# Designing a nanobody against a phage virion morphogenesis protein

The target is a phage virion morphogenesis family protein, or possibly one domain of it. The site spans its N-terminal helix, a strand from Met67 to Trp70, and the helical C-terminal region.

Target sequence: MDINGLVNKITNDVAVELNEEYKRNFERKAFFDQAWPVSKFKNAKGSAMMRTGALRRSIKYNVVTGMITWSSSLPYAKINNEGGEITVTVQMQKFFWAMYYKAAGAITTKKDGSASKSKKNERLTGEAGQWKALALKKVGSKIKITKRQFIGNHPQVTVIVKKHADNHLHIIDSYIKNHLRR

Starting nanobody: QVQLVESGGGLVQAGGSLRLSCAASGSSFSTLIMGWYRQAPGKERELVAAISSSGRTKYADSVKGRFTISRDNAKNTVYLQMNSLKPEDTAVYYCNFGLYDVGPGAEYIHHYWGKGTPVTVSS

Modelled complex:
């Protein structure tokens, strides 16, 4: 096995474990051991971006020679990871409206057309309301997004990477021995 | 961005000793695996010795018992103590570092090669 092959094996195993650990940050409500800020207000508008599990499910990785890149199909992923301020654009408003209609359209209704009372419908109604409040903000207005990091550098990430590098050093010895038995 | 500085090569009599060193410089990386490879004229580059961040080692069979790899984690430096040198050890010796590093939206596992240091063992 050449050095590029070794790097690729390490990278793939790291990517698999980091993907699981980064997604677990949503369950921890923390970046590993660094707790996310607690909302002062129930149903704060930024919390819809974090509450639905959509952001967790949107996290994807790509592995190319020695590199793991992280992406999300959700345009608000980066600003939630890093925190900061966004200025509302027409494209953002269209996205907020799309999210509103998606949540509202998933609400189940009774025969008379009214919403059924269920925990799922209550959650969807709250989510839809939060997306609508965002969508009604005027273009050019500013929204402060609290940092809730889920991806990035942390001492535990280094521990994971070093573990897989060590494992692959040992496997090279086993691979050579198995090859010679032929 | 990362620079590898090699030293310790040269001409030595058979049975003699040399100590090679190689240090990685730069910022914001963690060293994973460091090692020494060699290439004799007309031959493929081959692993001589490697050491992991935890201190685990691997040696080529041809150098076991004669060569010792070690590292200084604080300095990101790898050493190769070469004892009982033979004419067959004559080659250009290259260090290689596997590094971990974090960029915006990405993690990197890179490897870098030194420029090589010639070792000649005369009979």
């Amino acid at each position: 096995m050449d050095i590029n092959g070794l790097v690729n094996k390490i990278t793939n195993d790291v990517a698999v474990e980091l993907n699981e650990e980064y997604k677990r940050n949503f369950e921890r409500k923390a970046f590993f051991d660094q707790a996310w800020p607690v909302s002062k207000f129930k149903n704060a508008k930024g919390s819809a971006m974090m509450r639905t599990g959509a952001l967790r499910r949107s996290i994807k990785y790509n592995v190319v020679t020695g590199m793991i890149t992280w992406s999300s199909s959700l345009p608000y992923a980066k600003i939630n990871n890093e925190g900061g301020e966004i200025t509302v654009t027409v494209q953002m408003q269209k996205f907020f409206w799309a999210m509103y209609y998606k949540a509202a359209g998933a609400i189940t209704t009774k025969k008379d057309g009214s919403a059924s009372k269920s925990k799922k419908n209550e959650r969807l109604t709250g989510e839809a309301g939060q997306w609508k409040a965002l969508a009604l903000k005027k273009v050019g207005s500013k929204i402060k997004i609290t940092k809730r990091q889920f991806i990035g550098n942390h001492p535990q990430v280094t521990v994971i990477v070093k573990k897989h590098a060590d494992n692959h050093l040992h496997i090279i010895d086993s691979y050579i021995k198995n090859h010679l038995r032929r | 961005q990362v620079q590898l500085v090699e030293s310790g090569g040269g001409l030595v009599q058979a049975g003699g000793s040399l100590r090679l060193s190689c240090a990685a410089s730069g910022s914001s990386f963690s060293t994973l695996i460091m090692g020494w490879y060699r290439q004799a004229p007309g031959k493929e580059r081959e692993l001589v010795a490697a050491i992991s961040s935890s201190g685990r080692t691997k040696y080529a069979d041809s150098v076991k018992g004669r060569f010792t790899i070690s590292r200084d984690n604080a300095k990101n430096t790898v050493y190769l103590q070469m004892n009982s040198l033979k004419p067959e050890d004559t080659a250009v010796y290259y260090c290689n570092f596997g590094l971990y590093d974090v960029g915006p939206g990405a993690e990197y596992i890179h490897h870098y090669w030194g420029k090589g240091t010639p070792v000649t063992v005369s009979s």

All structures and outcomes here are computed predictions, untested by experiment. Numbering is sequential along each chain, without an antibody scheme. Every substitution is made in the nanobody, and each variant is built on and compared with the best design so far, called the reference.

## L32F+E107L

Leu32 in CDR1 touches target Val161, Lys162 and Ala165. Glu107 in CDR3 hydrogen-bonds to target Tyr22, Trp70 and, through its backbone, Ile68. Is the interaction likely to be reinforced by L32F+E107L?

Result: Yes, predicted binding is greatly reinforced, and this variant becomes the reference. Phe32 reaches target Ile10 alongside Val161 and Ala165. Leu107 keeps the backbone bond and lies against Ile68 and Trp70, while nanobody Tyr100 gains a hydrogen bond to target Thr158. Nonpolar side chains probably suit this greasy surface, though neither substitution can be credited alone.

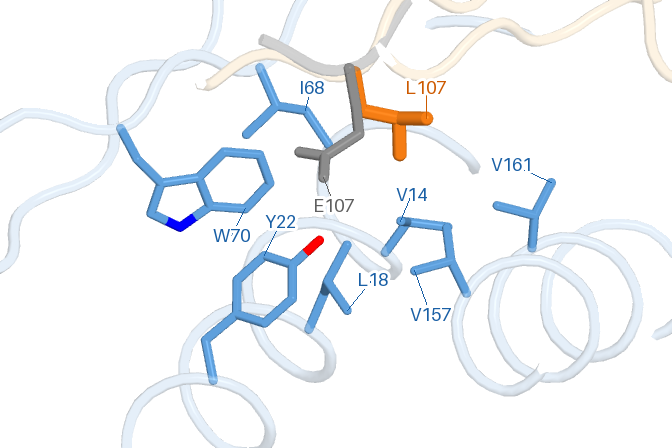
E107L, with the old side chain gray, the new one orange, and target residues including Tyr22, Ile68 and Trp70 blue. Throughout, dashed lines are the polar contacts of just the one model drawn; the description keeps to bonds found in a majority of the models.

## Y100S+I109L

In CDR3, Tyr100 contacts target Thr158 and Val161. Ile109 touches target Val7 and Thr11 and pairs its backbone with Gly66. How does Y100S+I109L change binding?

Result: It severely erodes predicted binding. The variant cannot be placed reliably on the target. Losing the tyrosine ring is a plausible cause, but this pair does not separate the two effects.

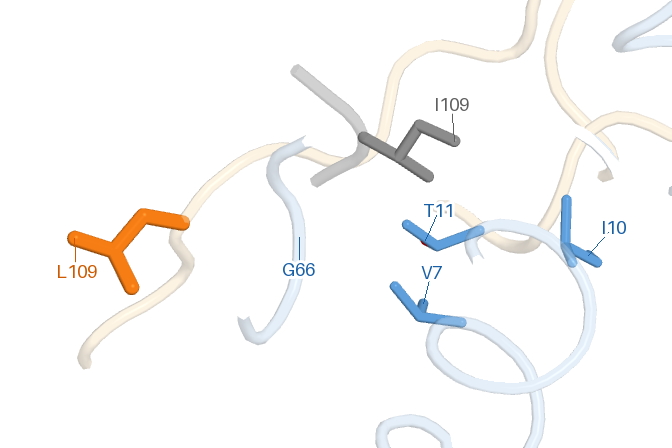
I109L, overlaid on the reference pose, near target Val7, Ile10, Thr11 and Gly66.

## G105S+Y108T

In CDR3, Gly105 makes a backbone hydrogen bond with target Trp70, and Tyr108 rests on target Met67. Where does G105S+Y108T stand relative to the reference?

Result: Ahead in predicted binding, so it becomes the reference. Both contacts persist, and nanobody Val102 gains target Val157, although Lys58 loses a salt bridge to target Asp173. Serine is less flexible than glycine and threonine favors strands, so either might steady the loop.

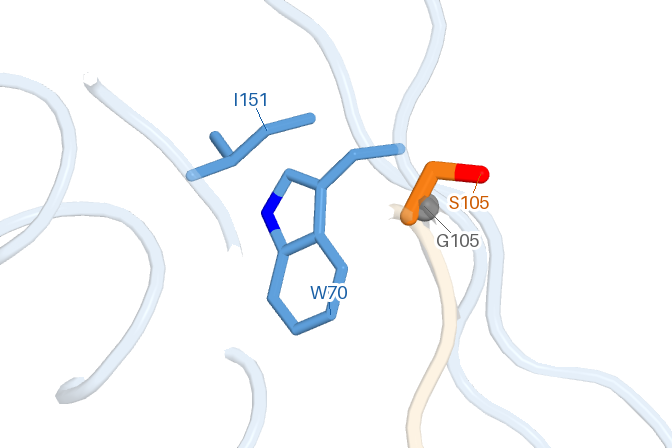
G105S beside target Trp70 and Ile151.

## S53N+Y100K

Ser53 in CDR2 touches target Lys162, while Tyr100 lies against target Val161 and bonds to Thr158. What verdict does S53N+Y100K earn?

Result: Very unfavorable; predicted binding drops steeply, and no dependable binding arrangement emerges. Lysine may be a poor substitute for a ring beside the target's nonpolar Val161 and positive Lys162, though Asn53 could also contribute.

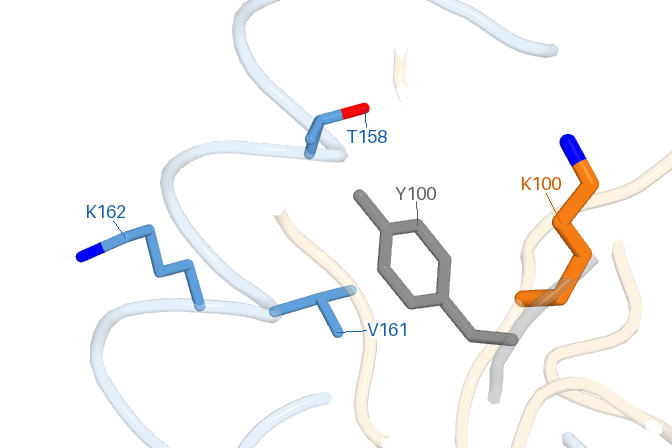
Y100K near target Thr158, Val161 and Lys162.

## V102T

Val102 in CDR3 sits against target Asn153 and Val157. Is V102T likely to reinforce the interaction?

Result: No, it is predicted to undermine it badly. Thr102 keeps Asn153 but loses Val157. The two side chains have nearly the same shape, which suggests that the hydroxyl is unwelcome where a methyl met a nonpolar neighbor.

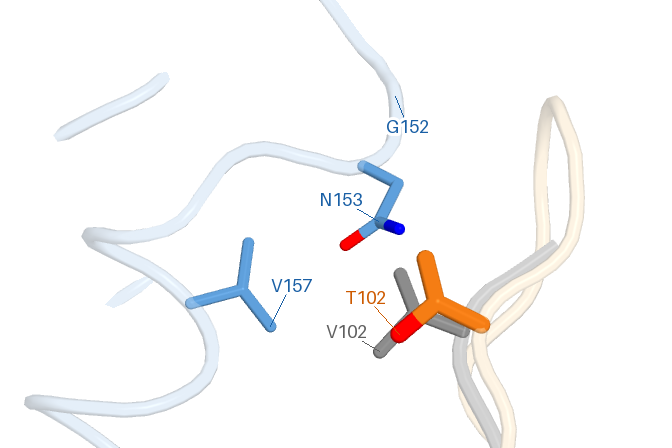
V102T with target Gly152, Asn153 and Val157.

## Y100G

Tyr100 offers its ring and hydroxyl to the target surface around Thr158 and Val161. What does Y100G do to binding?

Result: It sharply erodes modelled binding. Gly100 holds no lasting contact, the nanobody shifts, and its His111 loses a hydrogen bond to target Asn4. This single substitution points to the tyrosine as an anchor, consistent with the serine and lysine variants.

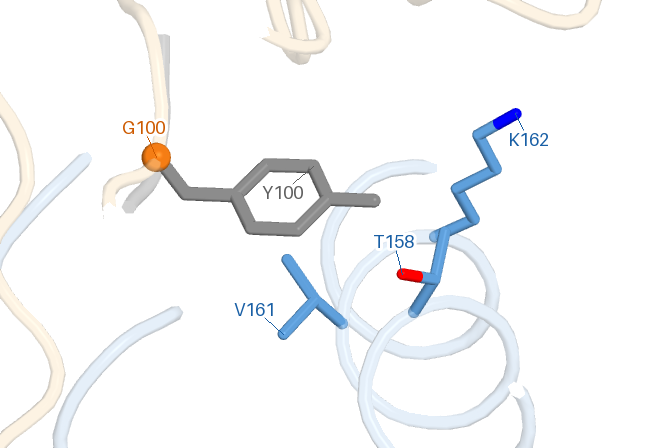
Y100G near target Thr158, Val161 and Lys162.

## S54V

Ser54 in CDR2 hydrogen-bonds to target Asp166. Where does S54V stand against the reference?

Result: Far behind in predicted binding. Val54 only grazes Asp166, and the bond from nanobody His111 to target Asn4 is also lost. Valine has no hydroxyl to donate, which probably deprives the carboxylate of a useful partner.

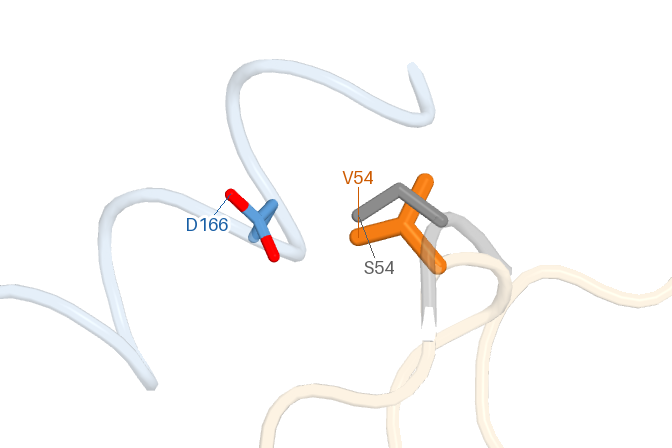
S54V beside target Asp166.

## P104D

Pro104 in CDR3 brushes target Asn81, Ile151 and Gly152. What is the verdict on P104D?

Result: Unfavorable; computed binding goes down. Asp104 brings a negative charge close to target Glu82. Repulsion is a likely cause, perhaps along with the loss of proline's rigidity.

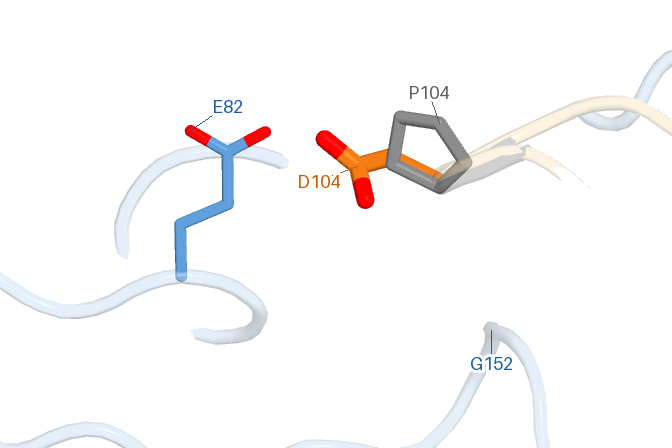
P104D near target Glu82 and Gly152.

## L107P

Leu107 rests on target Ile68 and shares a backbone hydrogen bond with it. Is the interaction likely to be reinforced by L107P?

Result: No, predicted binding is heavily undermined. The nanobody shifts, and Pro107 meets target Tyr22 and Val157 instead. The Ile68 bond disappears, as does the one from nanobody Ser105 to target Trp70. Proline lacks a backbone NH and probably disrupts the pairing of CDR3 with the target strand.

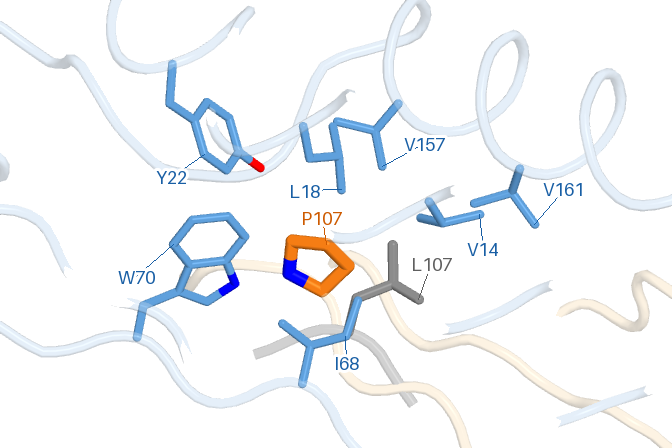
L107P among target residues including Tyr22, Ile68, Trp70 and Val157.

## R56Y+N96D

Arg56 in CDR2 lies against target Asp166, and Asn96, at the base of CDR3, skims target Ile3. How does R56Y+N96D affect binding?

Result: It erodes predicted binding, even though Tyr56 touches target Asp166, Leu169 and His170, and Asp96 closes on Ile3. Removing a positive charge near Asp166 or placing a negative one against nonpolar Ile3 could outweigh the added contact.

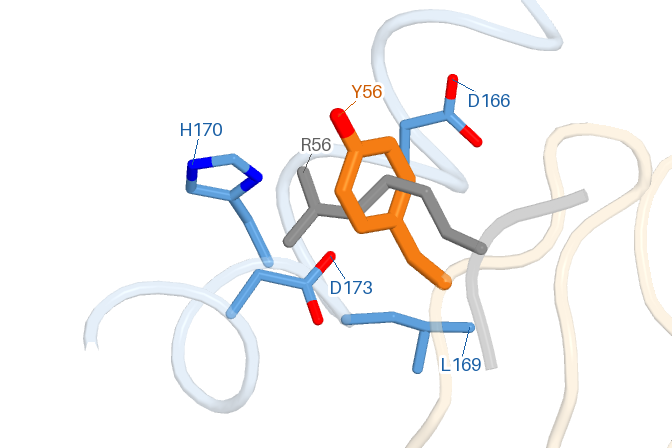
R56Y with target Asp166, Leu169, His170 and Asp173.

## I33V+S53G

Ile33 in CDR1 lightly touches target Leu6 and Leu169, and Ser53 meets target Lys162. Where does I33V+S53G stand relative to the reference?

Result: Behind in modelled binding. Val33 retains only a faint contact with Leu169, and Gly53 scarcely reaches Lys162. Both side chains shrink, so the fit probably loosens at one or both positions.

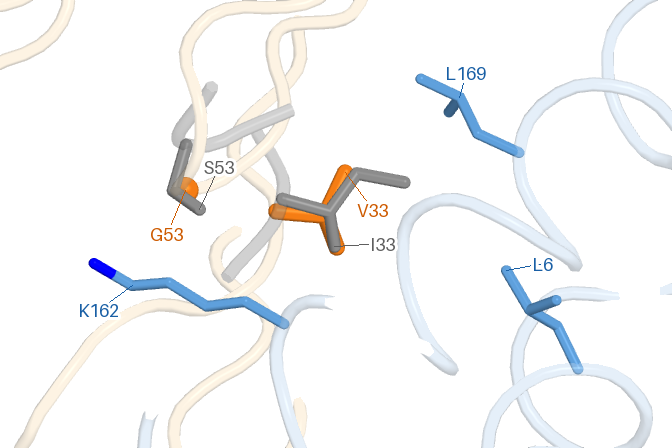
I33V and S53G near target Leu6, Lys162 and Leu169.

## I109L

Ile109 contacts target Val7 and Thr11, with a backbone bond to Gly66. What verdict does I109L earn?

Result: Favorable; predicted binding goes up, and this variant becomes the reference. Leu109 keeps Thr11 and the Gly66 bond but loses Val7, while nanobody Phe32 regains target Val161. The contacts do not clearly explain the gain. The outcome does suggest that Y100S drove the earlier loss with Y100S+I109L.

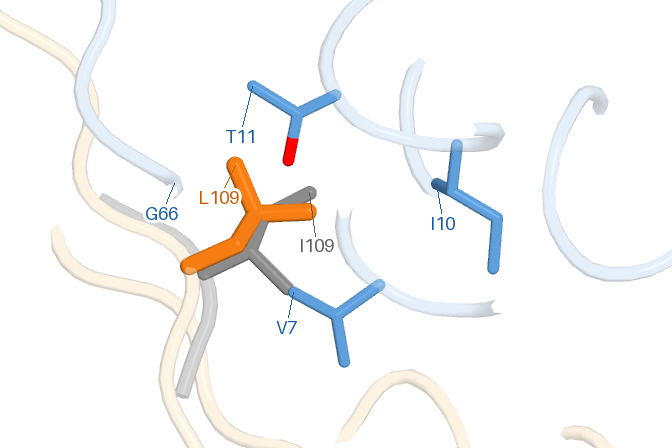
I109L with target Val7, Ile10, Thr11 and Gly66.

## S52N+L107F

Ser52 in CDR2 hydrogen-bonds to target Asp166, and Leu107 sits against target Ile68 and Trp70. Is S52N+L107F likely to reinforce the interaction?

Result: No, it is expected to undermine it greatly. Asn52 keeps its bond and adds target Leu169, while Phe107 adds target Val14 and Val161. However, nanobody Ile33, Arg56 and Tyr100 lose close contact with target Leu169, Asp166 and Thr158, respectively. Either larger side chain may be pushing its neighbors away.

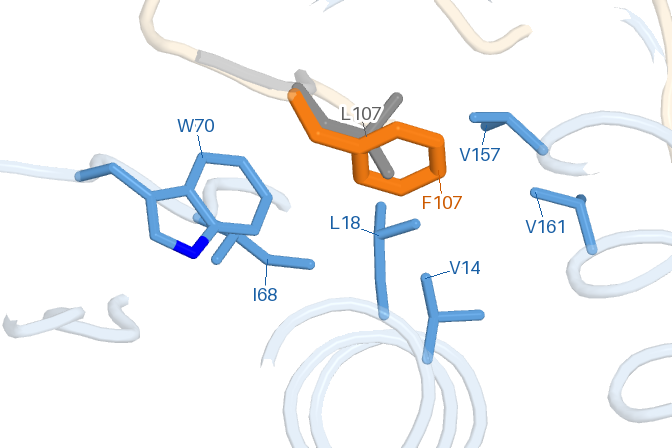
L107F among target residues including Val14, Ile68, Trp70 and Val161.

## P104G+A106V

Pro104 lies at the fringe of target Asn81, Ile151 and Gly152, and Ala106 in CDR3 touches target Thr69. How does P104G+A106V change binding?

Result: It erodes computed binding. Gly104 remains peripheral, Val106 contacts Met67 instead of Thr69, and nanobody Leu107 loses target Trp70. Extra flexibility at 104 or extra bulk at 106 may unsettle the loop.

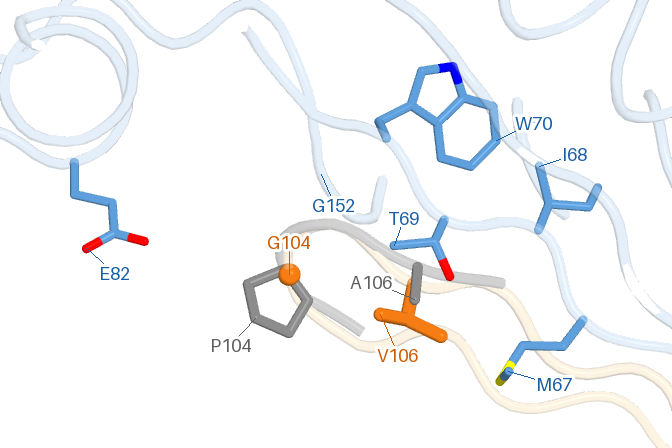
P104G and A106V near target Met67 to Trp70, Glu82 and Gly152.

## T108Y+L109P

Thr108 grazes target Gly66 and Met67. Leu109 touches target Thr11 and pairs its backbone with Gly66. Where does T108Y+L109P stand against the reference?

Result: Far behind in predicted binding, with no trustworthy placement on the target. Earlier designs accommodate Tyr108, so the likelier cause is Pro109, which cannot donate a backbone hydrogen bond.

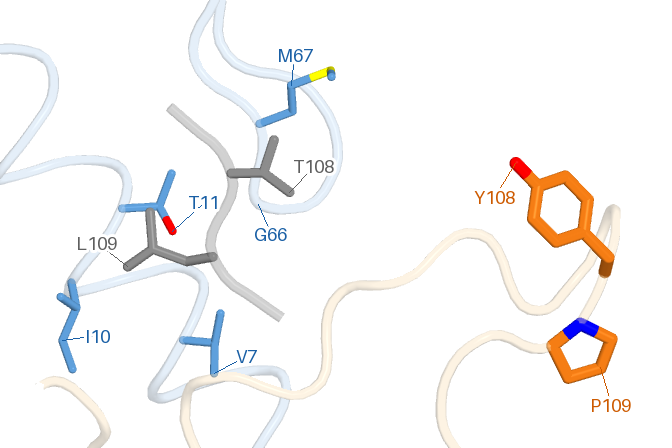
T108Y and L109P, overlaid on the reference pose, near target Val7, Ile10, Thr11, Gly66 and Met67.

## A50G+Y59R

In CDR2, Ala50 only just reaches target Leu169, and Tyr59 has no consistent target contact. What is the verdict on A50G+Y59R?

Result: Neutral; predicted binding is roughly flat, and the reference stays. Neither Gly50 nor Arg59 engages the target steadily, so these positions probably contribute little directly.

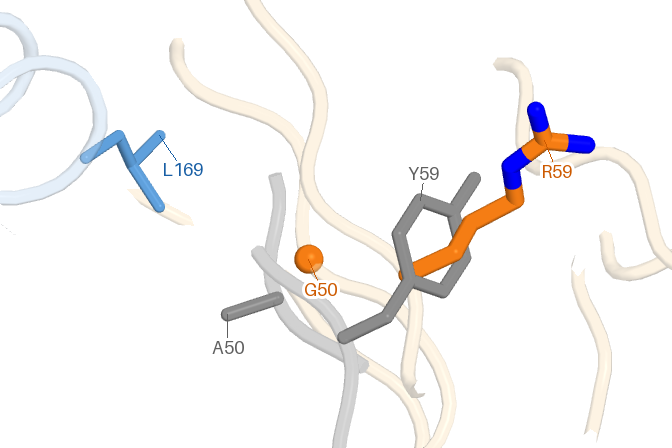
A50G and Y59R, with target Leu169.

## The final design

The best design carries L32F+G105S+E107L+Y108T+I109L. It is predicted to bind far better than the starting nanobody, with a confidently modelled interface.

Final sequence: QVQLVESGGGLVQAGGSLRLSCAASGSSFSTFIMGWYRQAPGKERELVAAISSSGRTKYADSVKGRFTISRDNAKNTVYLQMNSLKPEDTAVYYCNFGLYDVGPSALTLHHYWGKGTPVTVSS

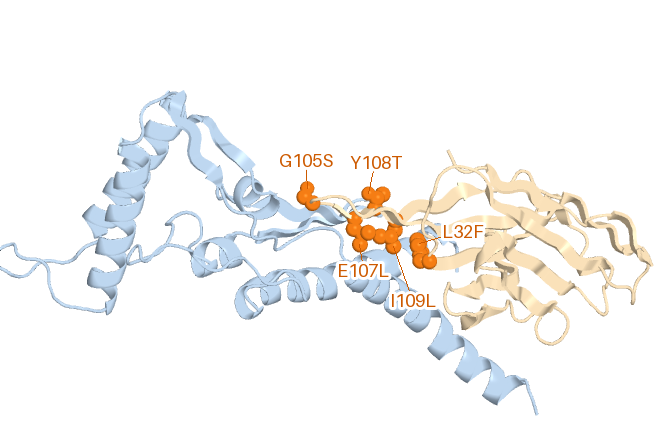
The whole final complex, with the target pale blue, the nanobody pale orange and the side chains that differ from the start as orange spheres.

## What this target wants

The predictions favor a CDR3 whose backbone pairs with the target strand, through positions 105, 107 and 109 to target Trp70, Ile68 and Gly66. Leucine suits 107 and 109, while proline at either is best avoided. Ser105 and Thr108 are favored as a pair.

Against the target's helices, the predictions favor tyrosine at 100 for Thr158 and Val161, nonpolar valine at 102 for Val157, and phenylalanine at 32, supported jointly with Leu107. Target Asp166 appears to want small hydrogen-bond donors such as Ser52 and Ser54, with Arg56 nearby.

The predictions disfavor a negative charge at 104 near target Glu82, shrinking 33 and 53 together, and enlarging 52 and 107 together. Added contacts do not by themselves mean better predicted binding.